Client: A lone tryptophan sits beside a cluster of phenylalanines at this site on a DUF192 domain-containing protein from Bacillota.

The target is: MIYNHTKRNIVCQEVETAFTFVARFKGLMFREQINATKGLLLAPCDSVHMFFMRFPIDVVFIDKHYKVVGIELGLKPWRMSRRYKTARFALELPAGRAKDSGVVVGDVLELK

The starting minibinder, with 63 residues, is: SLEKKIAFLRFSVQFLEGAREFVRAAMHSPNGQDRREARELERKVERYLKRYRRKLAEAEALQ

Consultant: Two binder helices cover that patch. All structures and effects on binding here come from computation, with no experiment behind them.

Client: What about Phe11→Gln + Lys44→Tyr in the binder? Phe11 rests on target Phe51, and Lys44 on target Phe30.

Consultant: Predicted affinity falls sharply, and no reliable pose emerges. Glutamine may be a poor partner for an aromatic ring, or tyrosine may be too bulky; the pair doesn't separate them.

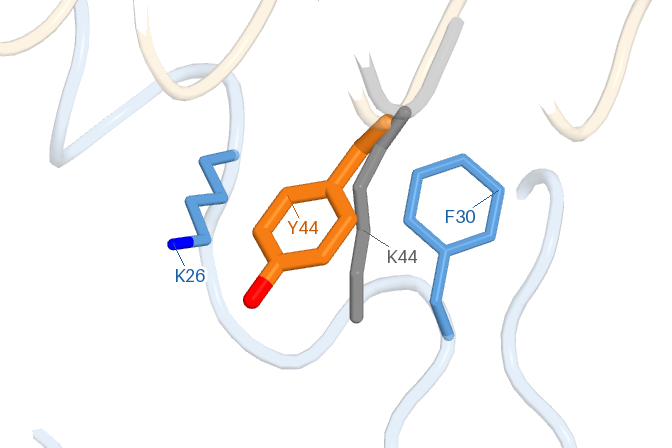
Lys44→Tyr near target Lys26 and Phe30, with the old side chain gray, the new one orange and the target blue. The close-ups each come from a single predicted structure, whose polar contacts are dashed; the text follows the consensus of the predictions, so the two can differ.

Client: And Pro30→Asp, at a binder loop position with no lasting target contact?

Consultant: It scores level with the parent sequence, which stays. Aspartate makes no steady contact either, probably explaining the tolerance.

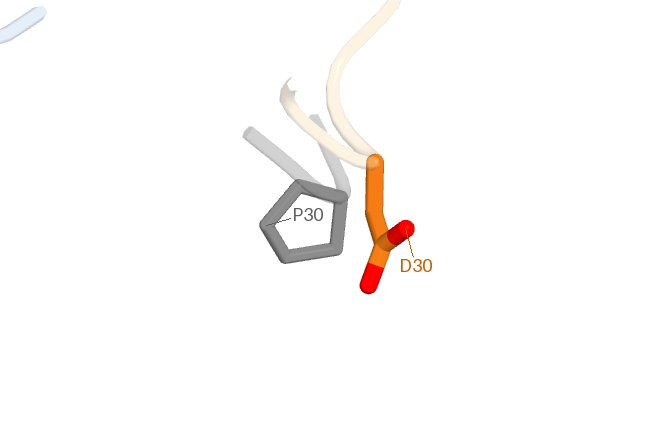
Pro30→Asp, with no target residue near enough to draw.

Client: Glu37→Val + Leu41→Asn? On the second helix, Glu37 hydrogen-bonds to target Thr20 and touches Val22, while Leu41 meets target Val22, Phe25 and Lys26.

Consultant: This is predicted to impair binding severely, leaving the pose uncertain. Valine cannot make that hydrogen bond, and asparagine puts a polar group against greasy neighbors. Either could be responsible.

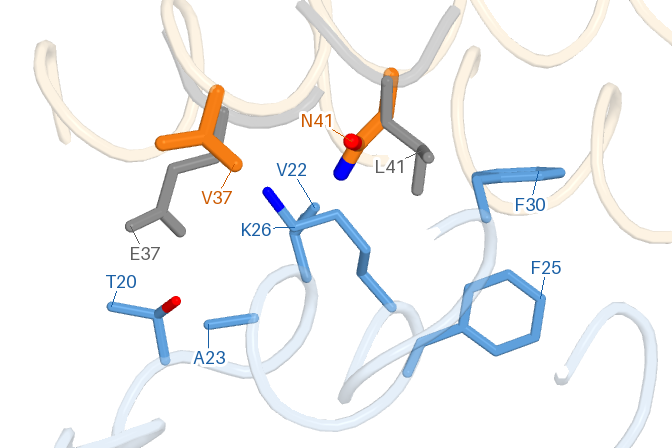
Leu41→Asn + Glu37→Val laid onto the parent's pose, near target Thr20, Val22, Phe25 and Lys26.

Client: Asp34→Phe? The aspartate only grazes target Thr20, Phe21 and Val22.

Consultant: The variant is far less likely to bind, by the model, and has no dependable pose. I suspect this spot, where a target helix begins, suits a polar group better than a bulky ring.

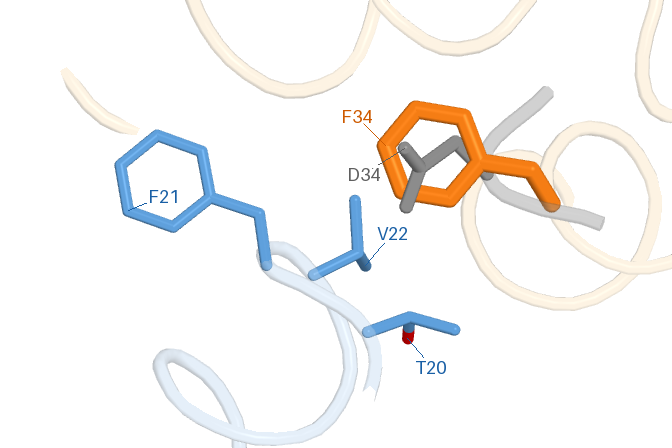
Asp34→Phe beside target Thr20, Phe21 and Val22.

Client: Phe15→Leu + Phe22→Glu, on the first helix? Phe15 contacts target Phe25, Phe51 and Phe52; Phe22 contacts target Phe21, Val22 and Phe25.

Consultant: It scores far below the parent sequence, without a convincing placement. Two rings disappear and a charge faces a hydrophobic surface, both plausibly costly.

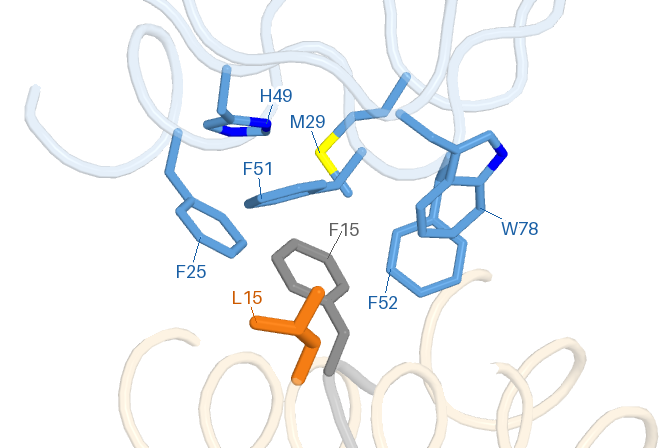
Phe15→Leu among target Phe25, Phe51 and Phe52.

Client: How does Ala19→Met + Gln33→Tyr fare? Ala19 lies against target Phe25, and Gln33 against target Thr20.

Consultant: Predicted affinity falls, and the pose becomes unreliable. Both side chains grow, so crowding at either position is possible.

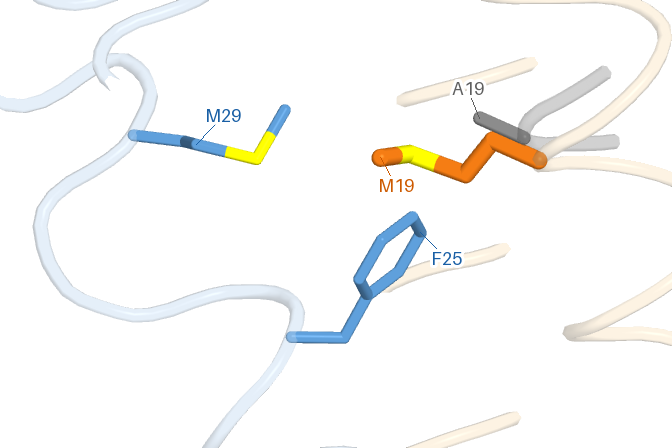
Ala19→Met near target Phe25 and Met29.

Client: Phe11→Leu + Glu37→Arg? These positions hold the contact with target Phe51 and the hydrogen bond to target Thr20.

Consultant: The pair scores far below the parent sequence, with no trustworthy pose. Arginine replaces a hydrogen-bond acceptor with a positively charged donor, which may suit Thr20's surroundings poorly. Losing the ring could also matter.

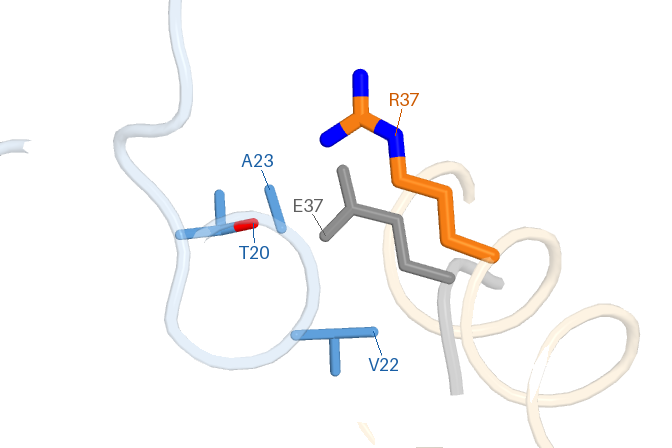
Glu37→Arg near target Thr20, Val22 and Ala23.

Client: Glu37→Ala + Leu41→Gln? Both original residues touch target Val22, and the glutamate bonds to target Thr20.

Consultant: Predicted affinity drops steeply, and the model cannot settle on a pose. Again an acceptor goes while a hydrophobic position turns polar, suggesting at least one of these features matters.

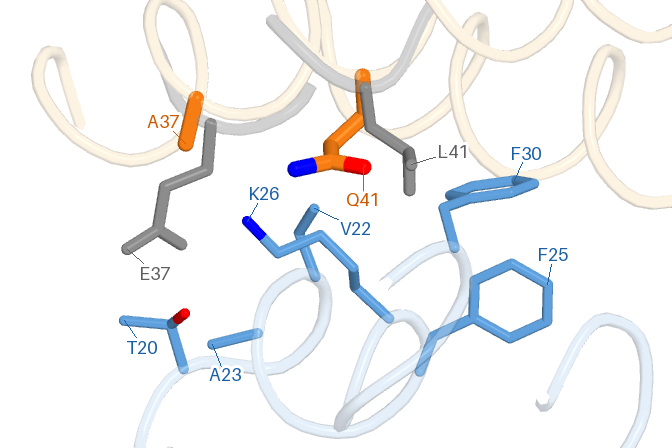
Leu41→Gln + Glu37→Ala superimposed on the parent's pose, near target Thr20, Val22, Phe25 and Lys26.

Client: Glu37→Asp + Tyr48→Phe? Glu37 bonds to target Thr20; Tyr48 lies on target Phe30 and Phe52 and hydrogen-bonds to Arg54.

Consultant: This is predicted to impair binding. Asp37 keeps the hydrogen bond but packs only against Val22, and binder Asp34 gains a bond to Thr20. Phe48 keeps both ring contacts but cannot bond to Arg54. The missing hydroxyl or the shorter acid could explain the cost.

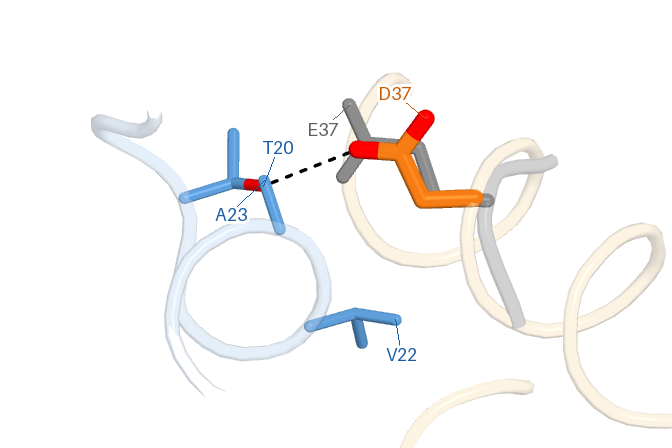
Glu37→Asp beside target Thr20 and Val22.

Client: Phe22→Met + Gly32→Pro? Phe22 touches target Phe21, Val22 and Phe25, whereas Gly32 has no steady partner.

Consultant: Predicted affinity rises, and this becomes the parent sequence. Met22 keeps Phe21 and Phe25 but leaves Val22, and Pro32 stays off the interface. Flexible methionine may fit better, or proline may steady the start of the second helix; the contacts don't decide it.

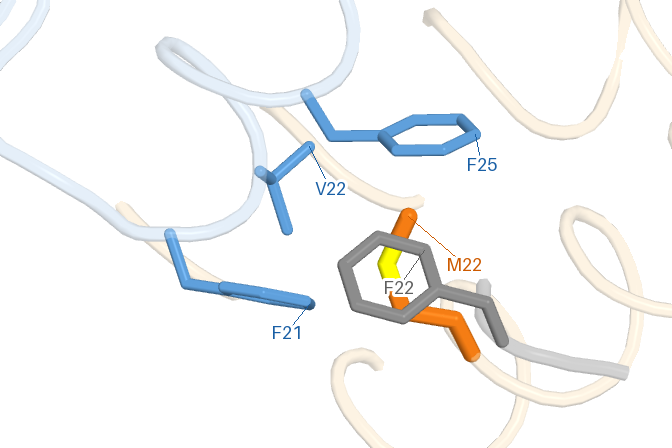
Phe22→Met near target Phe21, Val22 and Phe25.

Client: Phe15→Lys + Leu41→Val? Phe15 sits among target Phe25, Phe51 and Phe52, and Leu41 by target Val22 and Lys26.

Consultant: By the model, binding becomes much less likely, with no credible pose. Burying lysine among rings is probably expensive, and valine is shorter and less suited to a helix than leucine.

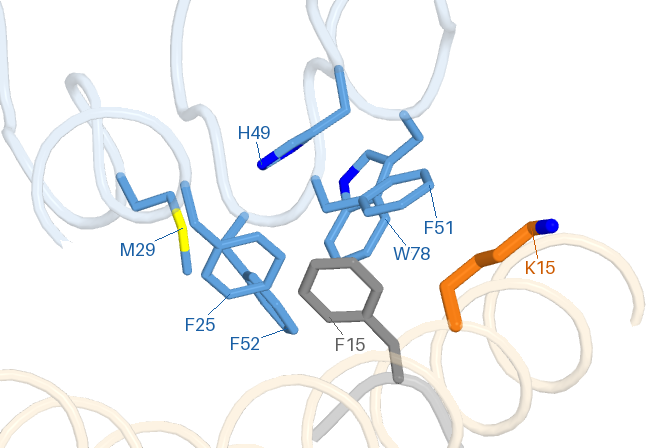
Phe15→Lys among target Phe25, Phe51 and Phe52.

Client: Ala19→Ser + Lys44→Ile, where the current residues touch target Phe25 and Phe30, respectively?

Consultant: Predicted affinity is essentially unchanged, so neither edit is kept. Both contacts persist. Serine is probably small enough, and isoleucine can stand in for lysine's carbon chain, though opposing effects could cancel.

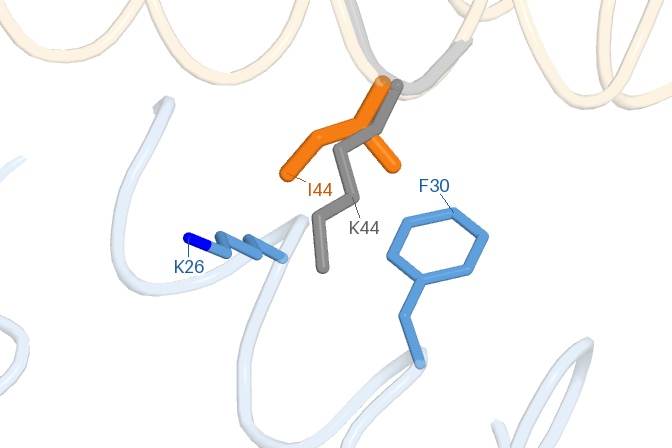
Lys44→Ile near target Lys26 and Phe30.

Client: Glu21→Lys + Lys44→Leu? Glu21 has no consistent target contact, and Lys44 leans on target Phe30.

Consultant: This scores above the parent sequence and replaces it. Leu44 still meets Phe30, while Lys21 finds no partner. Leucine offers a nonpolar surface and favors helices more than isoleucine does, but the charge reversal at 21 may contribute too.

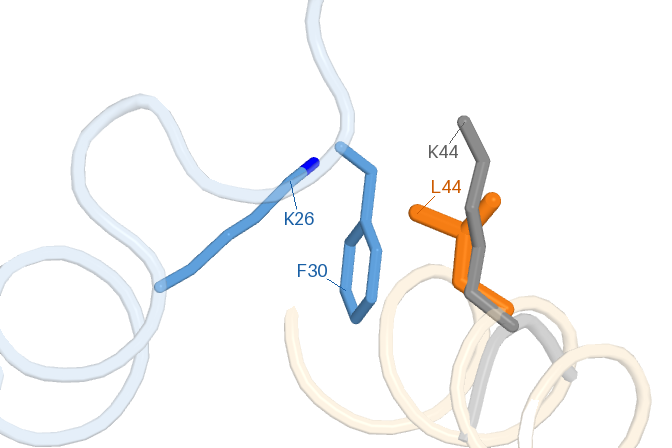
Lys44→Leu near target Lys26 and Phe30.

Client: Asp34→Glu? The aspartate now just brushes target Thr20.

Consultant: That is predicted to improve binding greatly, and it joins the parent sequence. Glu34 packs against target Thr20 and Val22 and hydrogen-bonds to the backbone of Phe21 and Val22. One extra methylene apparently brings the carboxylate within reach of the free amide NH groups that begin the target helix.

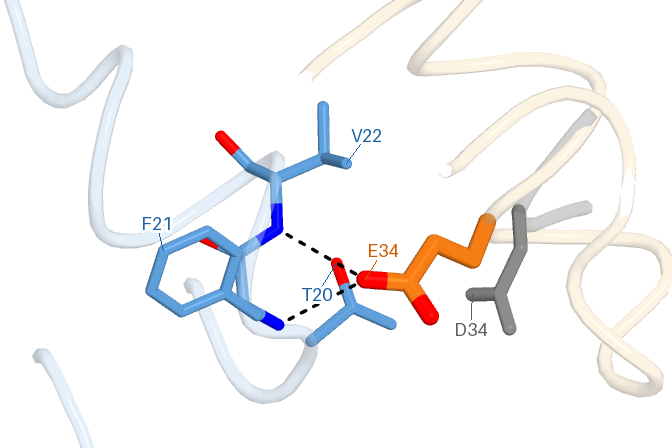
Asp34→Glu beside target Thr20, Phe21 and Val22.

Client: Leu41→Tyr? Leucine currently contacts target Val22 and Lys26.

Consultant: Predicted affinity falls a long way. Tyrosine keeps both contacts and adds target Phe25, but binder Glu37 loses its packing on Val22. The larger ring may disturb its neighbors' fit, so touching more of the target need not help.

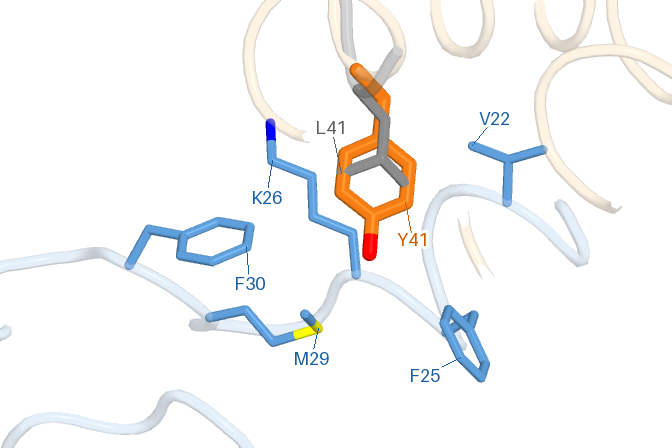
Leu41→Tyr near target Val22, Phe25 and Lys26.

Client: Phe11→Tyr + Phe15→Leu? Both rings meet target Phe51, and Phe15 also reaches target Phe25 and Phe52.

Consultant: The variant scores below the parent sequence. Tyr11 hardly reaches Phe51, and Leu15 loses Phe25. Binder Ser12 picks up target Phe52 and binder Leu16 picks up target Phe30, but binder Tyr48 loses its bond to target Arg54. The interface seems to shift into a poorer fit.

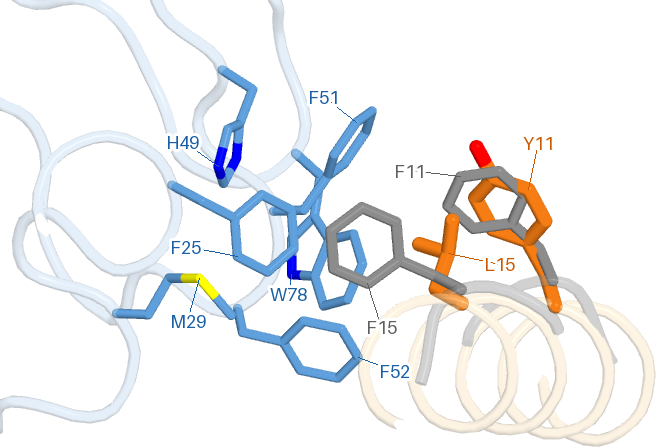
Phe15→Leu + Phe11→Tyr near target Phe25, Phe51, Phe52 and Trp78.

Client: Phe15→Ile + Glu34→Ser? Phe15 spans target Phe25, Phe51 and Phe52, and Glu34 bonds to the target backbone at Phe21 and Val22.

Consultant: It is less likely to bind, by the model. Ile15 loses Phe25, and Ser34 only skims target Thr20 and Val22, without the backbone bonds. Binder Ser12 gains target Phe52, but both replacements are probably too short.

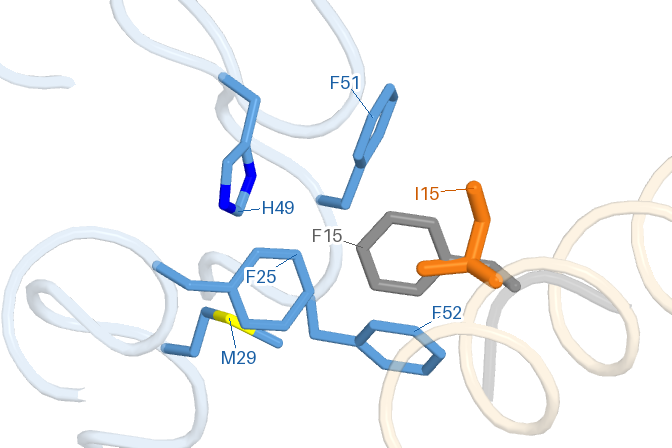
Phe15→Ile among target Phe25, Phe51 and Phe52.

Client: Phe11→Trp + Met22→Tyr? Phe11 touches target Phe51, and Met22 touches target Phe21 and Phe25.

Consultant: These edits are predicted to impair binding. Trp11 adds target Trp78, Tyr22 trades Phe25 for Val22, and binder Leu41 gains target Phe25. The contacts offer no clear explanation, though either larger ring might fit awkwardly.

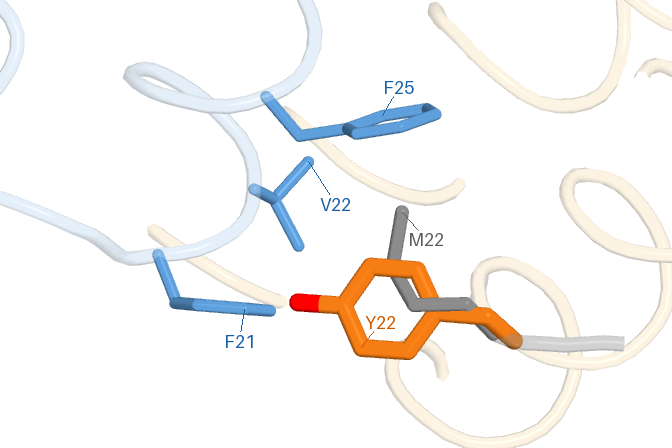
Met22→Tyr near target Phe21, Val22 and Phe25.

Client: Which design comes out best overall?

Consultant: The one carrying Glu21→Lys + Phe22→Met + Gly32→Pro + Asp34→Glu + Lys44→Leu. It scores far above the start, with a confidently predicted interface.

Its sequence is: SLEKKIAFLRFSVQFLEGARKMVRAAMHSPNPQERREARELERLVERYLKRYRRKLAEAEALQ

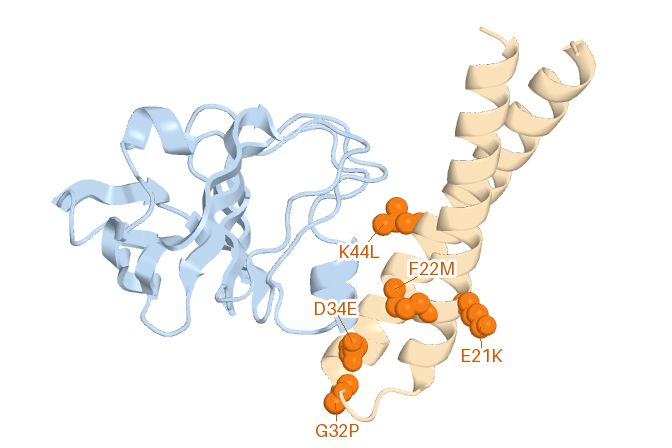
The final complex, with the target pale blue, the binder pale orange and the changed side chains as orange spheres.

Client: So what does this target want from a binder?

Consultant: The predictions favor hydrophobic cover for its rings, with polar anchors alongside. The clearest anchor is binder Glu34, reaching the backbone of target Phe21 and Val22. Binder Glu37 bonds to target Thr20, and binder Tyr48 to target Arg54.

On the first helix, they favor Phe11 against target Phe51, Phe15 across target Phe25, Phe51 and Phe52, a small residue at 19, and Met22 on target Phe21 and Phe25. On the second, they favor Leu41 by target Val22 and Lys26, and Leu44 on target Phe30. Binder Phe8 covers target Trp78, and binder Leu16 and Tyr52 cover target Phe52, though those positions are never varied.

Phenylalanine at 34 and tyrosine at 41 are each predicted to be very costly. Paired edits also argue, less firmly, against charges at 15 or 22, smaller side chains at 15, polar ones at 41, and removing the acid at 37.